Q: The target is the OTU domain of the RNA replication polyprotein from Apple stem pitting virus.

Target sequence: FHSFDVEADGNCFWHSVGPLIGVDGEYLKRILHDQAKKDGVKCPRLSKQLEGNTWAEREAVAYFCSHYGIRLNVLYTREECTWIFKPHEVLKAATLICQDNHFKPCMPV

Starting minibinder: SIIERLVEIYGNLLETGAYLKRETDKARRNGDTARAERVHALWQQAESAATNTIMEIIYLQKHQ

Predicted structure:
């Protein structure tokens, strides 16, 4: 999977999932950055993904799902692959589509 | 520690996933469709295991 975007900023994941918990995507990224430090999570890749305009990758998505208890299916259409992020405690479920490094919600209406 | 062991496993799974992705692409370029399908399935398994492993690492770090 790619860690850069040719058409959008580095926050498309956060904008896609922010509505699931009722917060703005950029604010969500800041919340998780602060919370990961408090949690003592020691993962350099996660720290980098929560800073600046870098793309969310596996580690940031995993931390989001763990923190909020969200089981997330990510459908990578070109790669023909689905990733399932399942936390120990599941409070909500959602699906995203990832196409050309761009995340879009795939919610039942 | 279990966390240190899981971090090692995660790194190995990332390397394995990268290898299997390259082998999938190679098989597709060579027109070996049967091998491409088999190796792609193995790649999906390695990627799934990597995802499960990082989820567990995060859980254990938060709850130690």
């Amino acid at each position: 999977f790619h860690s850069f975007d040719v058409e959008a900023d580095g926050n498309c994941f956060w904008h896609s999932v922010g509505p699931l918990i009722g917060v703005d995507g950029e604010y969500l990224k800041r919340i998780l950055h602060d919370q990961a430090k408090k949690d003592g999570v020691k993962c350099p890749r996660l720290s980098k993904q929560l800073e600046g305009n870098t793309w969310a990758e596996r580690e940031a998505v995993a931390y989001f799902c763990s923190h909020y208890g969200i089981r997330l299916n990510v459908l990578y259409t070109r790669e023909e692959c689905t990733w399932i992020f399942k936390p120990h405690e599941v409070l909500k479920a959602a699906t995203l589509i990832c196409q050309d490094n761009h995340f879009k919600p795939c919610m039942p209406v | 520690s279990i966390i240190e062991r899981l971090v090692e496993i995660y790194g190995n799974l990332l390397e394995t996933g990268a290898y299997l992705k390259r082998e999938t692409d190679k098989a597709r370029r060579n027109g070996d469709t049967a091998r491409a399908e088999r190796v792609h399935a193995l790649w999906q398994q390695a990627e799934s295991a990597a995802t499960n492993t990082i989820m567990e690492i995060i859980y254990l770090q938060k709850h130690q």

All structures and binding outcomes here come from computation, not experiment.

What does I to L at binder position 54 do in the first round?

A: Predicted affinity is lower. Both side chains reach from helix 2 to target R58, E59 and A62, but with leucine, binder Y10 stops packing against target E59, and binder H40 and Q61 lose hydrogen bonds to the target backbone. Leucine's different branching may shift how the helix sits. I54 stays.

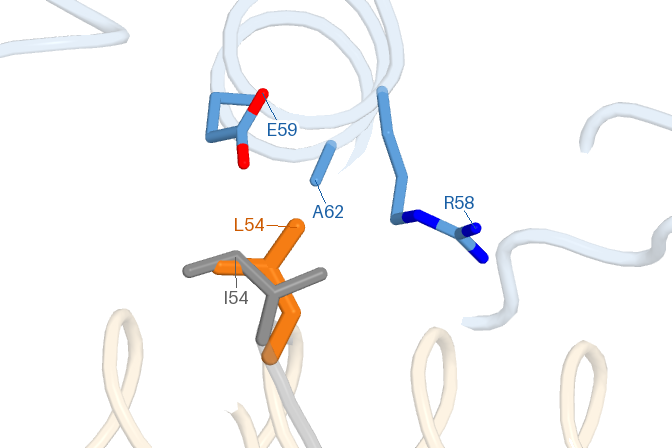
I to L at position 54, with the old side chain in gray, the new in orange, and target R58, E59 and A62 in blue. Here and below, any dashes link polar atoms that lie close in one sampled model; only those that persist from model to model count as bonds in the text.

Q: What about L to E at position 14?

A: This is computed to be slightly favorable and is carried forward. Leucine, on helix 1, only grazes target R58. Glutamate lies near the like charge of target E59, while binder Y10 gains a hydrogen bond to target R58, which may offset the repulsion.

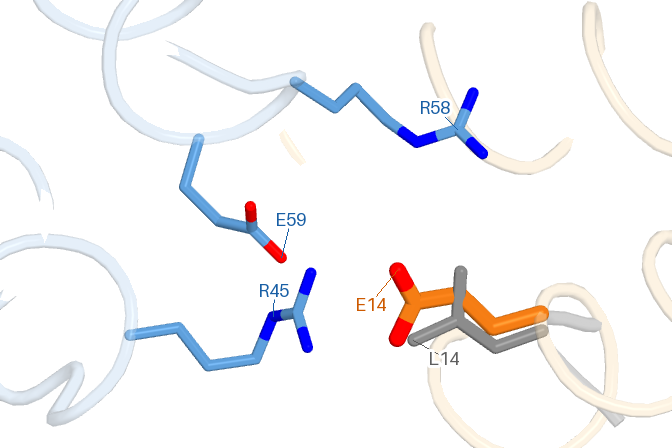
L to E at position 14, with target R45, R58 and E59.

Q: And Q to R at position 44 with S to Q at position 48?

A: The pair slightly outperforms the best design so far in silico, and both helix 2 substitutions are kept. Arginine still touches target C81 but loses the hydrogen bond to target E80's backbone. Where serine has no lasting contact, the longer Q48 rests against target I84 and hydrogen-bonds to its backbone. Binder E14 also gains a salt bridge with target R45. Neither substitution can be credited alone.

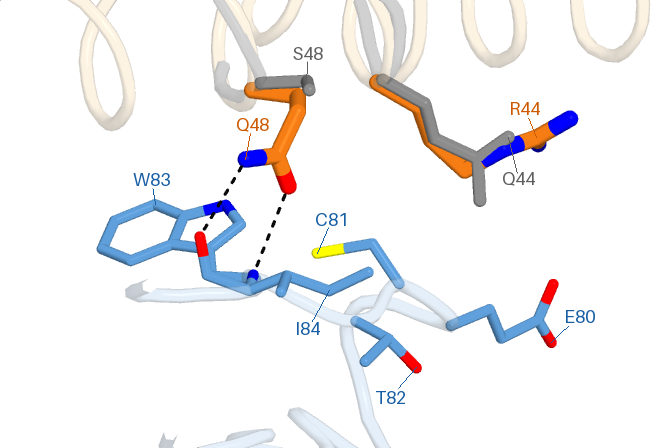
Q to R at position 44 and S to Q at position 48, with target E80 through I84.

Q: How does E to Q at position 47 fare with I to L at position 54?

A: The design is predicted to bind more weakly, so both are dropped. On helix 2, uncharged Q47 still touches target W83 and hydrogen-bonds to target R58, but cannot form glutamate's salt bridge with it. Leucine keeps isoleucine's partners. Either substitution could contribute to the loss.

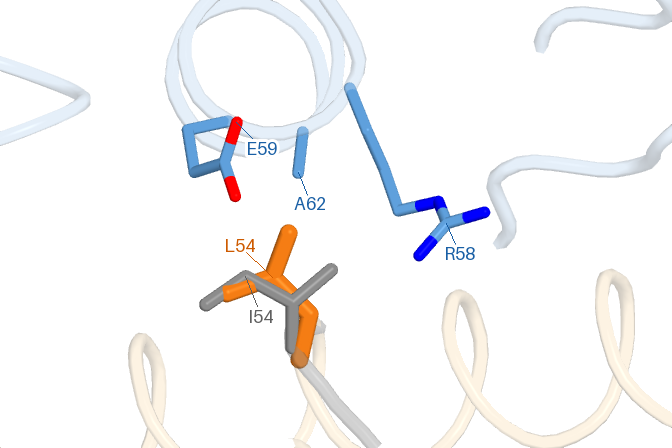
I to L at position 54, with target R58, E59 and A62.

Q: What if I to L at position 54 is made alone on the best design so far?

A: It is again predicted to be deleterious and is discarded. Its own partners are unchanged, but binder T51 loses a hydrogen bond to target R58, and added packing around target W83 does not compensate. Shape seems to matter here beyond hydrophobicity.

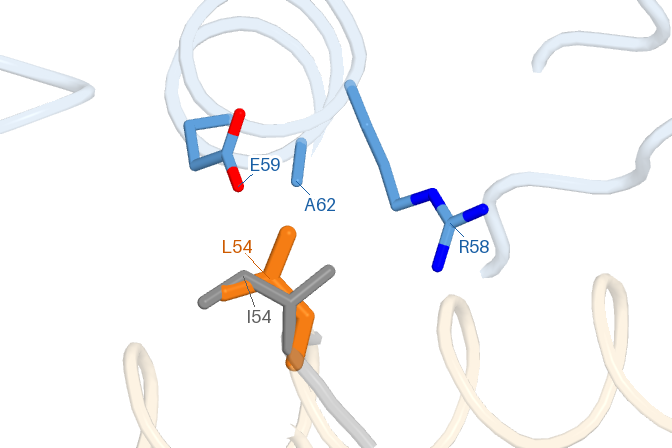
I to L at position 54, beside target R58, E59 and A62.

Q: And E to Q at position 47 alone?

A: It underperforms in silico, so E47 stays. Glutamine still lies against target W83 but has neither the salt bridge nor the hydrogen bond to target R58. That lost link plausibly costs this design, even though binder E14 now pairs with the same arginine.

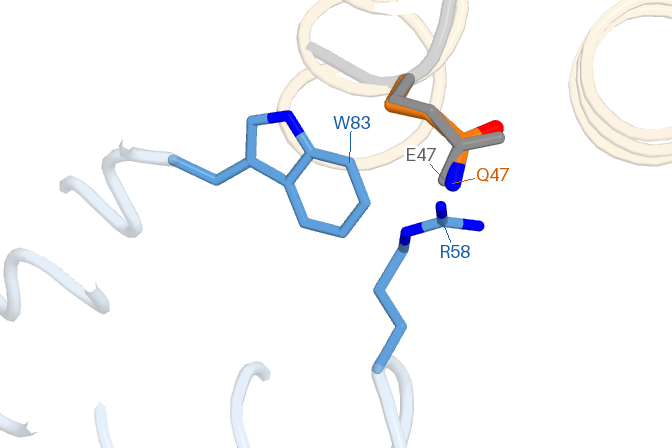
E to Q at position 47, with target R58 and W83.

Q: What comes of H to L at position 40 with I to L at position 54?

A: The combination is computed to be unfavorable and is not kept. Histidine, on helix 2, touches target E80 and hydrogen-bonds to target E79's backbone, whereas nonpolar L40 only brushes E79. L54 keeps the usual partners, but since it lowers predicted affinity by itself, the effect of L40 is unclear.

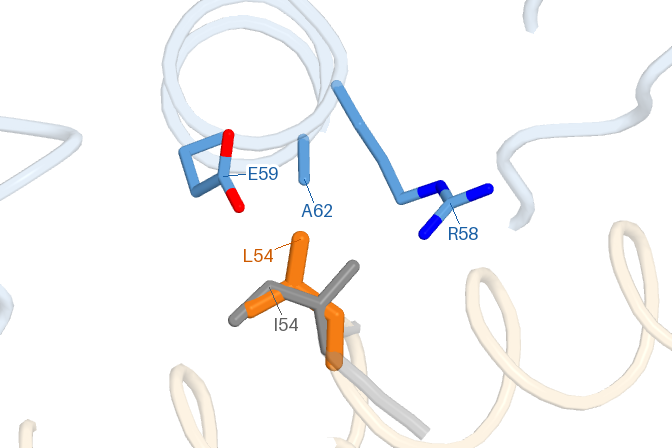
I to L at position 54, near target R58, E59 and A62.

Q: How about I to L at position 58 with Y to H at position 59?

A: Predicted affinity is lower, and neither is retained. Near the end of helix 2, L58 adds target S66 to its neighbors A62 and Y63, and H59 adds a hydrogen bond to its packing against target H88. However, binder Q48 no longer packs against target I84, nor binder I54 against target E59. Local gains may cost fit elsewhere.

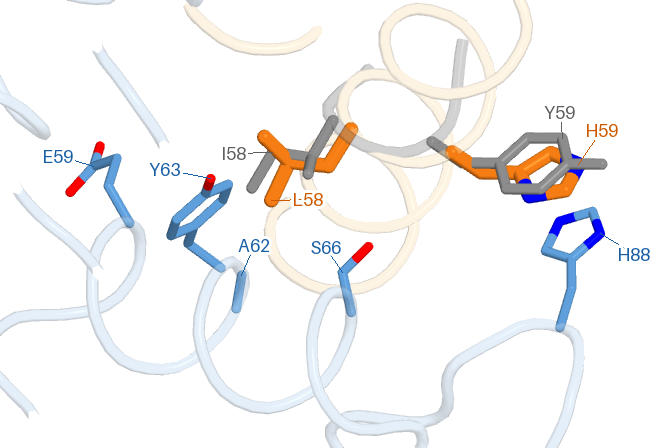
I to L at position 58 and Y to H at position 59, with target E59, A62, Y63, S66 and H88.

Q: What does N to K at position 12 do?

A: It is predicted to be neutral, and N12 stays. Neither side chain at this helix 1 position makes lasting contact with the target, which probably explains the indifference.

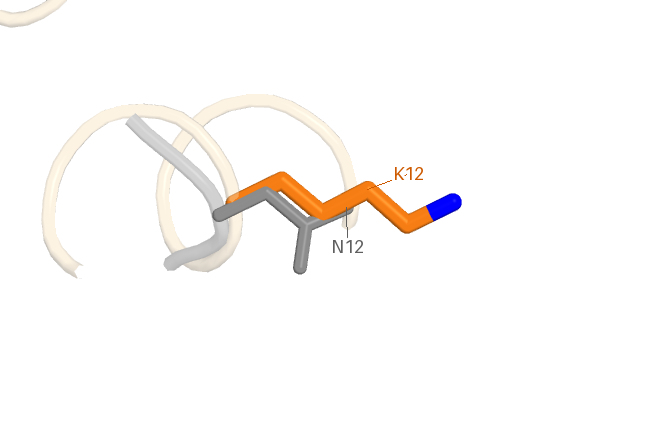
N to K at position 12, with no target residue close enough to draw.

Q: This round combines W to Y at position 43, E to Q at position 47 and Q to M at position 61. What happens?

A: The design is predicted to bind more tightly and becomes the best design so far. Along helix 2, the smaller Y43 keeps tryptophan's contact with target C81 but leaves target E79. Q47 loses the salt bridge yet hydrogen-bonds to target R58, and touches target C81 as well as W83. M61 stays against target V41 without glutamine's hydrogen bond to target K42's backbone. Binder H40 and K62 gain hydrogen bonds to target E80's backbone and target S66, respectively. This round alone cannot assign the credit.

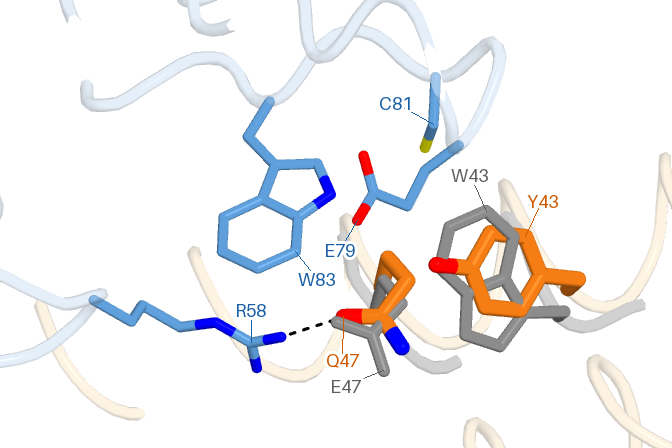
E to Q at position 47 and W to Y at position 43, with target R58, E79, C81 and W83.

Q: And M to E at position 61?

A: Predicted affinity is about the same, so M61 remains. Glutamate keeps the contact with target V41 and adds a hydrogen bond to target K42's backbone, apparently for little net benefit.

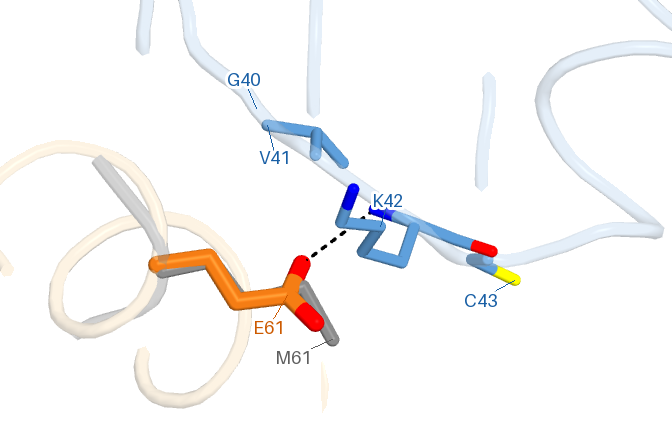
M to E at position 61, with target G40, V41, K42 and C43.

Q: What about E to Y at position 14, H to R at position 40 and M to I at position 55?

A: Together they are predicted to be strongly deleterious and are discarded. Y14 trades the salt bridge with target R45 for a hydrogen bond and packing. R40 hydrogen-bonds to the backbone of target E79 as well as E80, while binder R28 loses its salt bridge to that E80. Methionine spans target A62, C65, S66, F85 and P87, whereas the shorter, branched isoleucine reaches A62, F85 and K86. Poorer filling and lost charge pairs are both plausible causes.

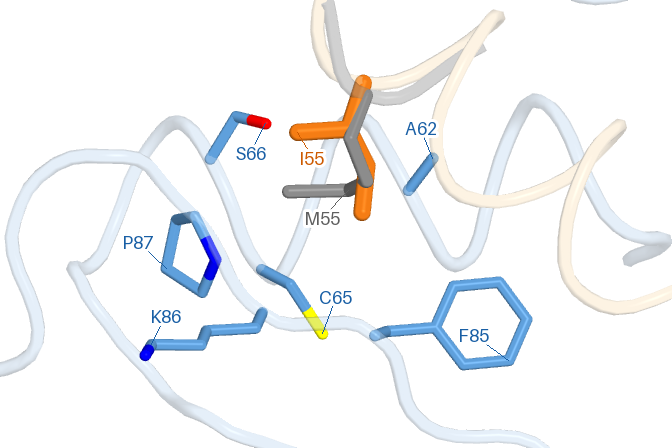
M to I at position 55, with target A62, C65, S66, F85, K86 and P87.

Q: How do R to Q at position 44 and Q to E at position 47 fare?

A: They are computed to be neutral and are not adopted. Q44 regains the hydrogen bond to target E80's backbone, and E47 the salt bridge with target R58. These polar links may only just repay the cost of shedding water, or the substitutions may offset each other.

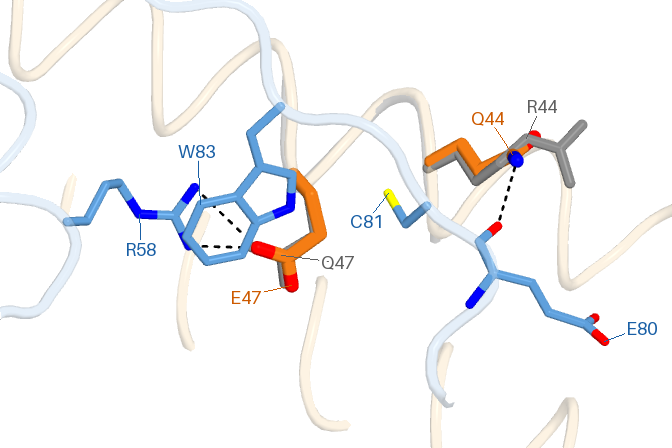
Q to E at position 47 and R to Q at position 44, with target R58, E80, C81 and W83.

Q: What follows from Q to F at position 48, T to M at position 51 and I to E at position 54?

A: Predicted affinity is far lower, and none is kept. The original helix 2 residues meet target I84, F85 and the R58, E59 and A62 patch, respectively. The variant cannot be placed reliably, so its contacts offer no explanation. Added bulk, or a negative charge beside target E59, might be responsible.

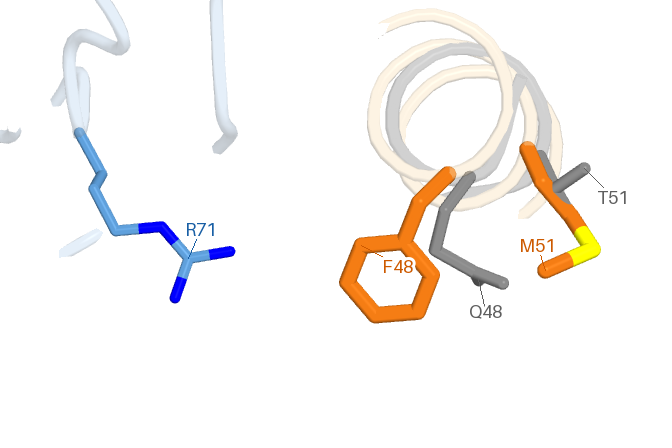
Q to F at position 48 and T to M at position 51, with the old binder laid onto the new pose and target R71 drawn.

Q: And Y to N at position 59?

A: The design performs about equally in silico, and Y59 stays. Asparagine still touches target H88 and adds a hydrogen bond to it, suggesting that an aromatic ring is optional here.

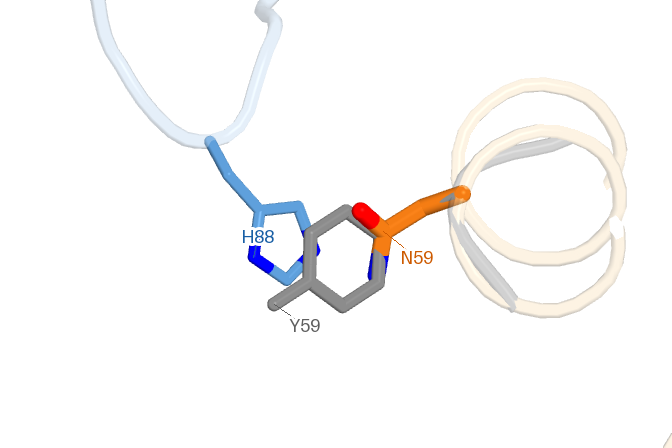
Y to N at position 59, with target H88.

Q: What about Q to E at position 47 with M to Q at position 61?

A: The pair is predicted to be neutral and is not adopted. The salt bridge to target R58 and the hydrogen bond to target K42's backbone return, while binder K62 loses its bond to target S66. Of the substitutions from round ten, this variant retains only Y43, which points to tyrosine as the main source of that gain. Its contacts do not make the reason clear.

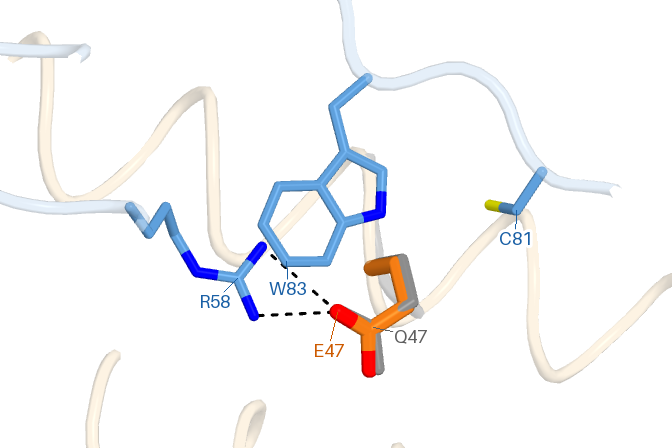
Q to E at position 47, with target R58, C81 and W83.

Q: Which design is best overall?

A: The design from round ten, whose predicted affinity is far higher than at the start: SIIERLVEIYGNLEETGAYLKRETDKARRNGDTARAERVHALYRQAQQAATNTIMEIIYLMKHQ

It carries the new residues E14, Y43, R44, Q47, Q48 and M61, and its interface is modelled with confidence.

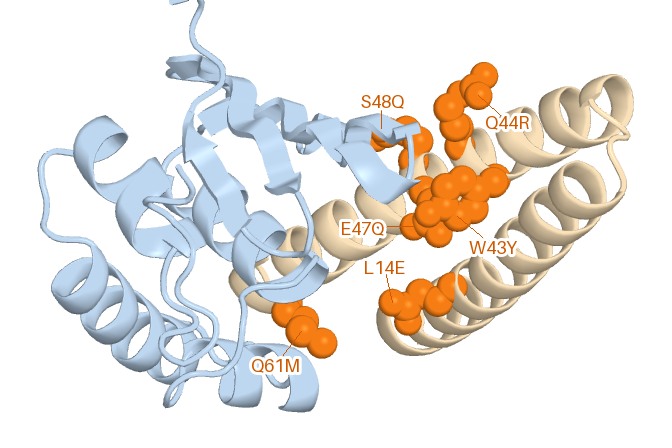
The whole final complex, with the target in pale blue, the binder in pale orange and the side chains that differ from the start as orange spheres.

Q: What does this target want from a binder?

A: The predictions favor a closely fitted hydrophobic stretch on binder helix 2: I54 against target R58, E59 and A62, M55 reaching target C65, F85 and P87, and I58 against target A62 and Y63. The evidence is clearest for I54, since the others change only in combinations.

They also favor tyrosine over tryptophan at binder position 43, beside target C81. With that tyrosine, position 47 accepts glutamate or glutamine, both engaging target R58. Binder E14 brings a slight predicted gain, as do R44 and Q48 together, while positions 12, 59 and 61 each tolerate a different polar side chain.

The predictions argue against leucine at position 54, leaving position 47 detached from target R58, and the binder combinations of L58 with H59, Y14 with R40 and I55, and F48 with M51 and E54.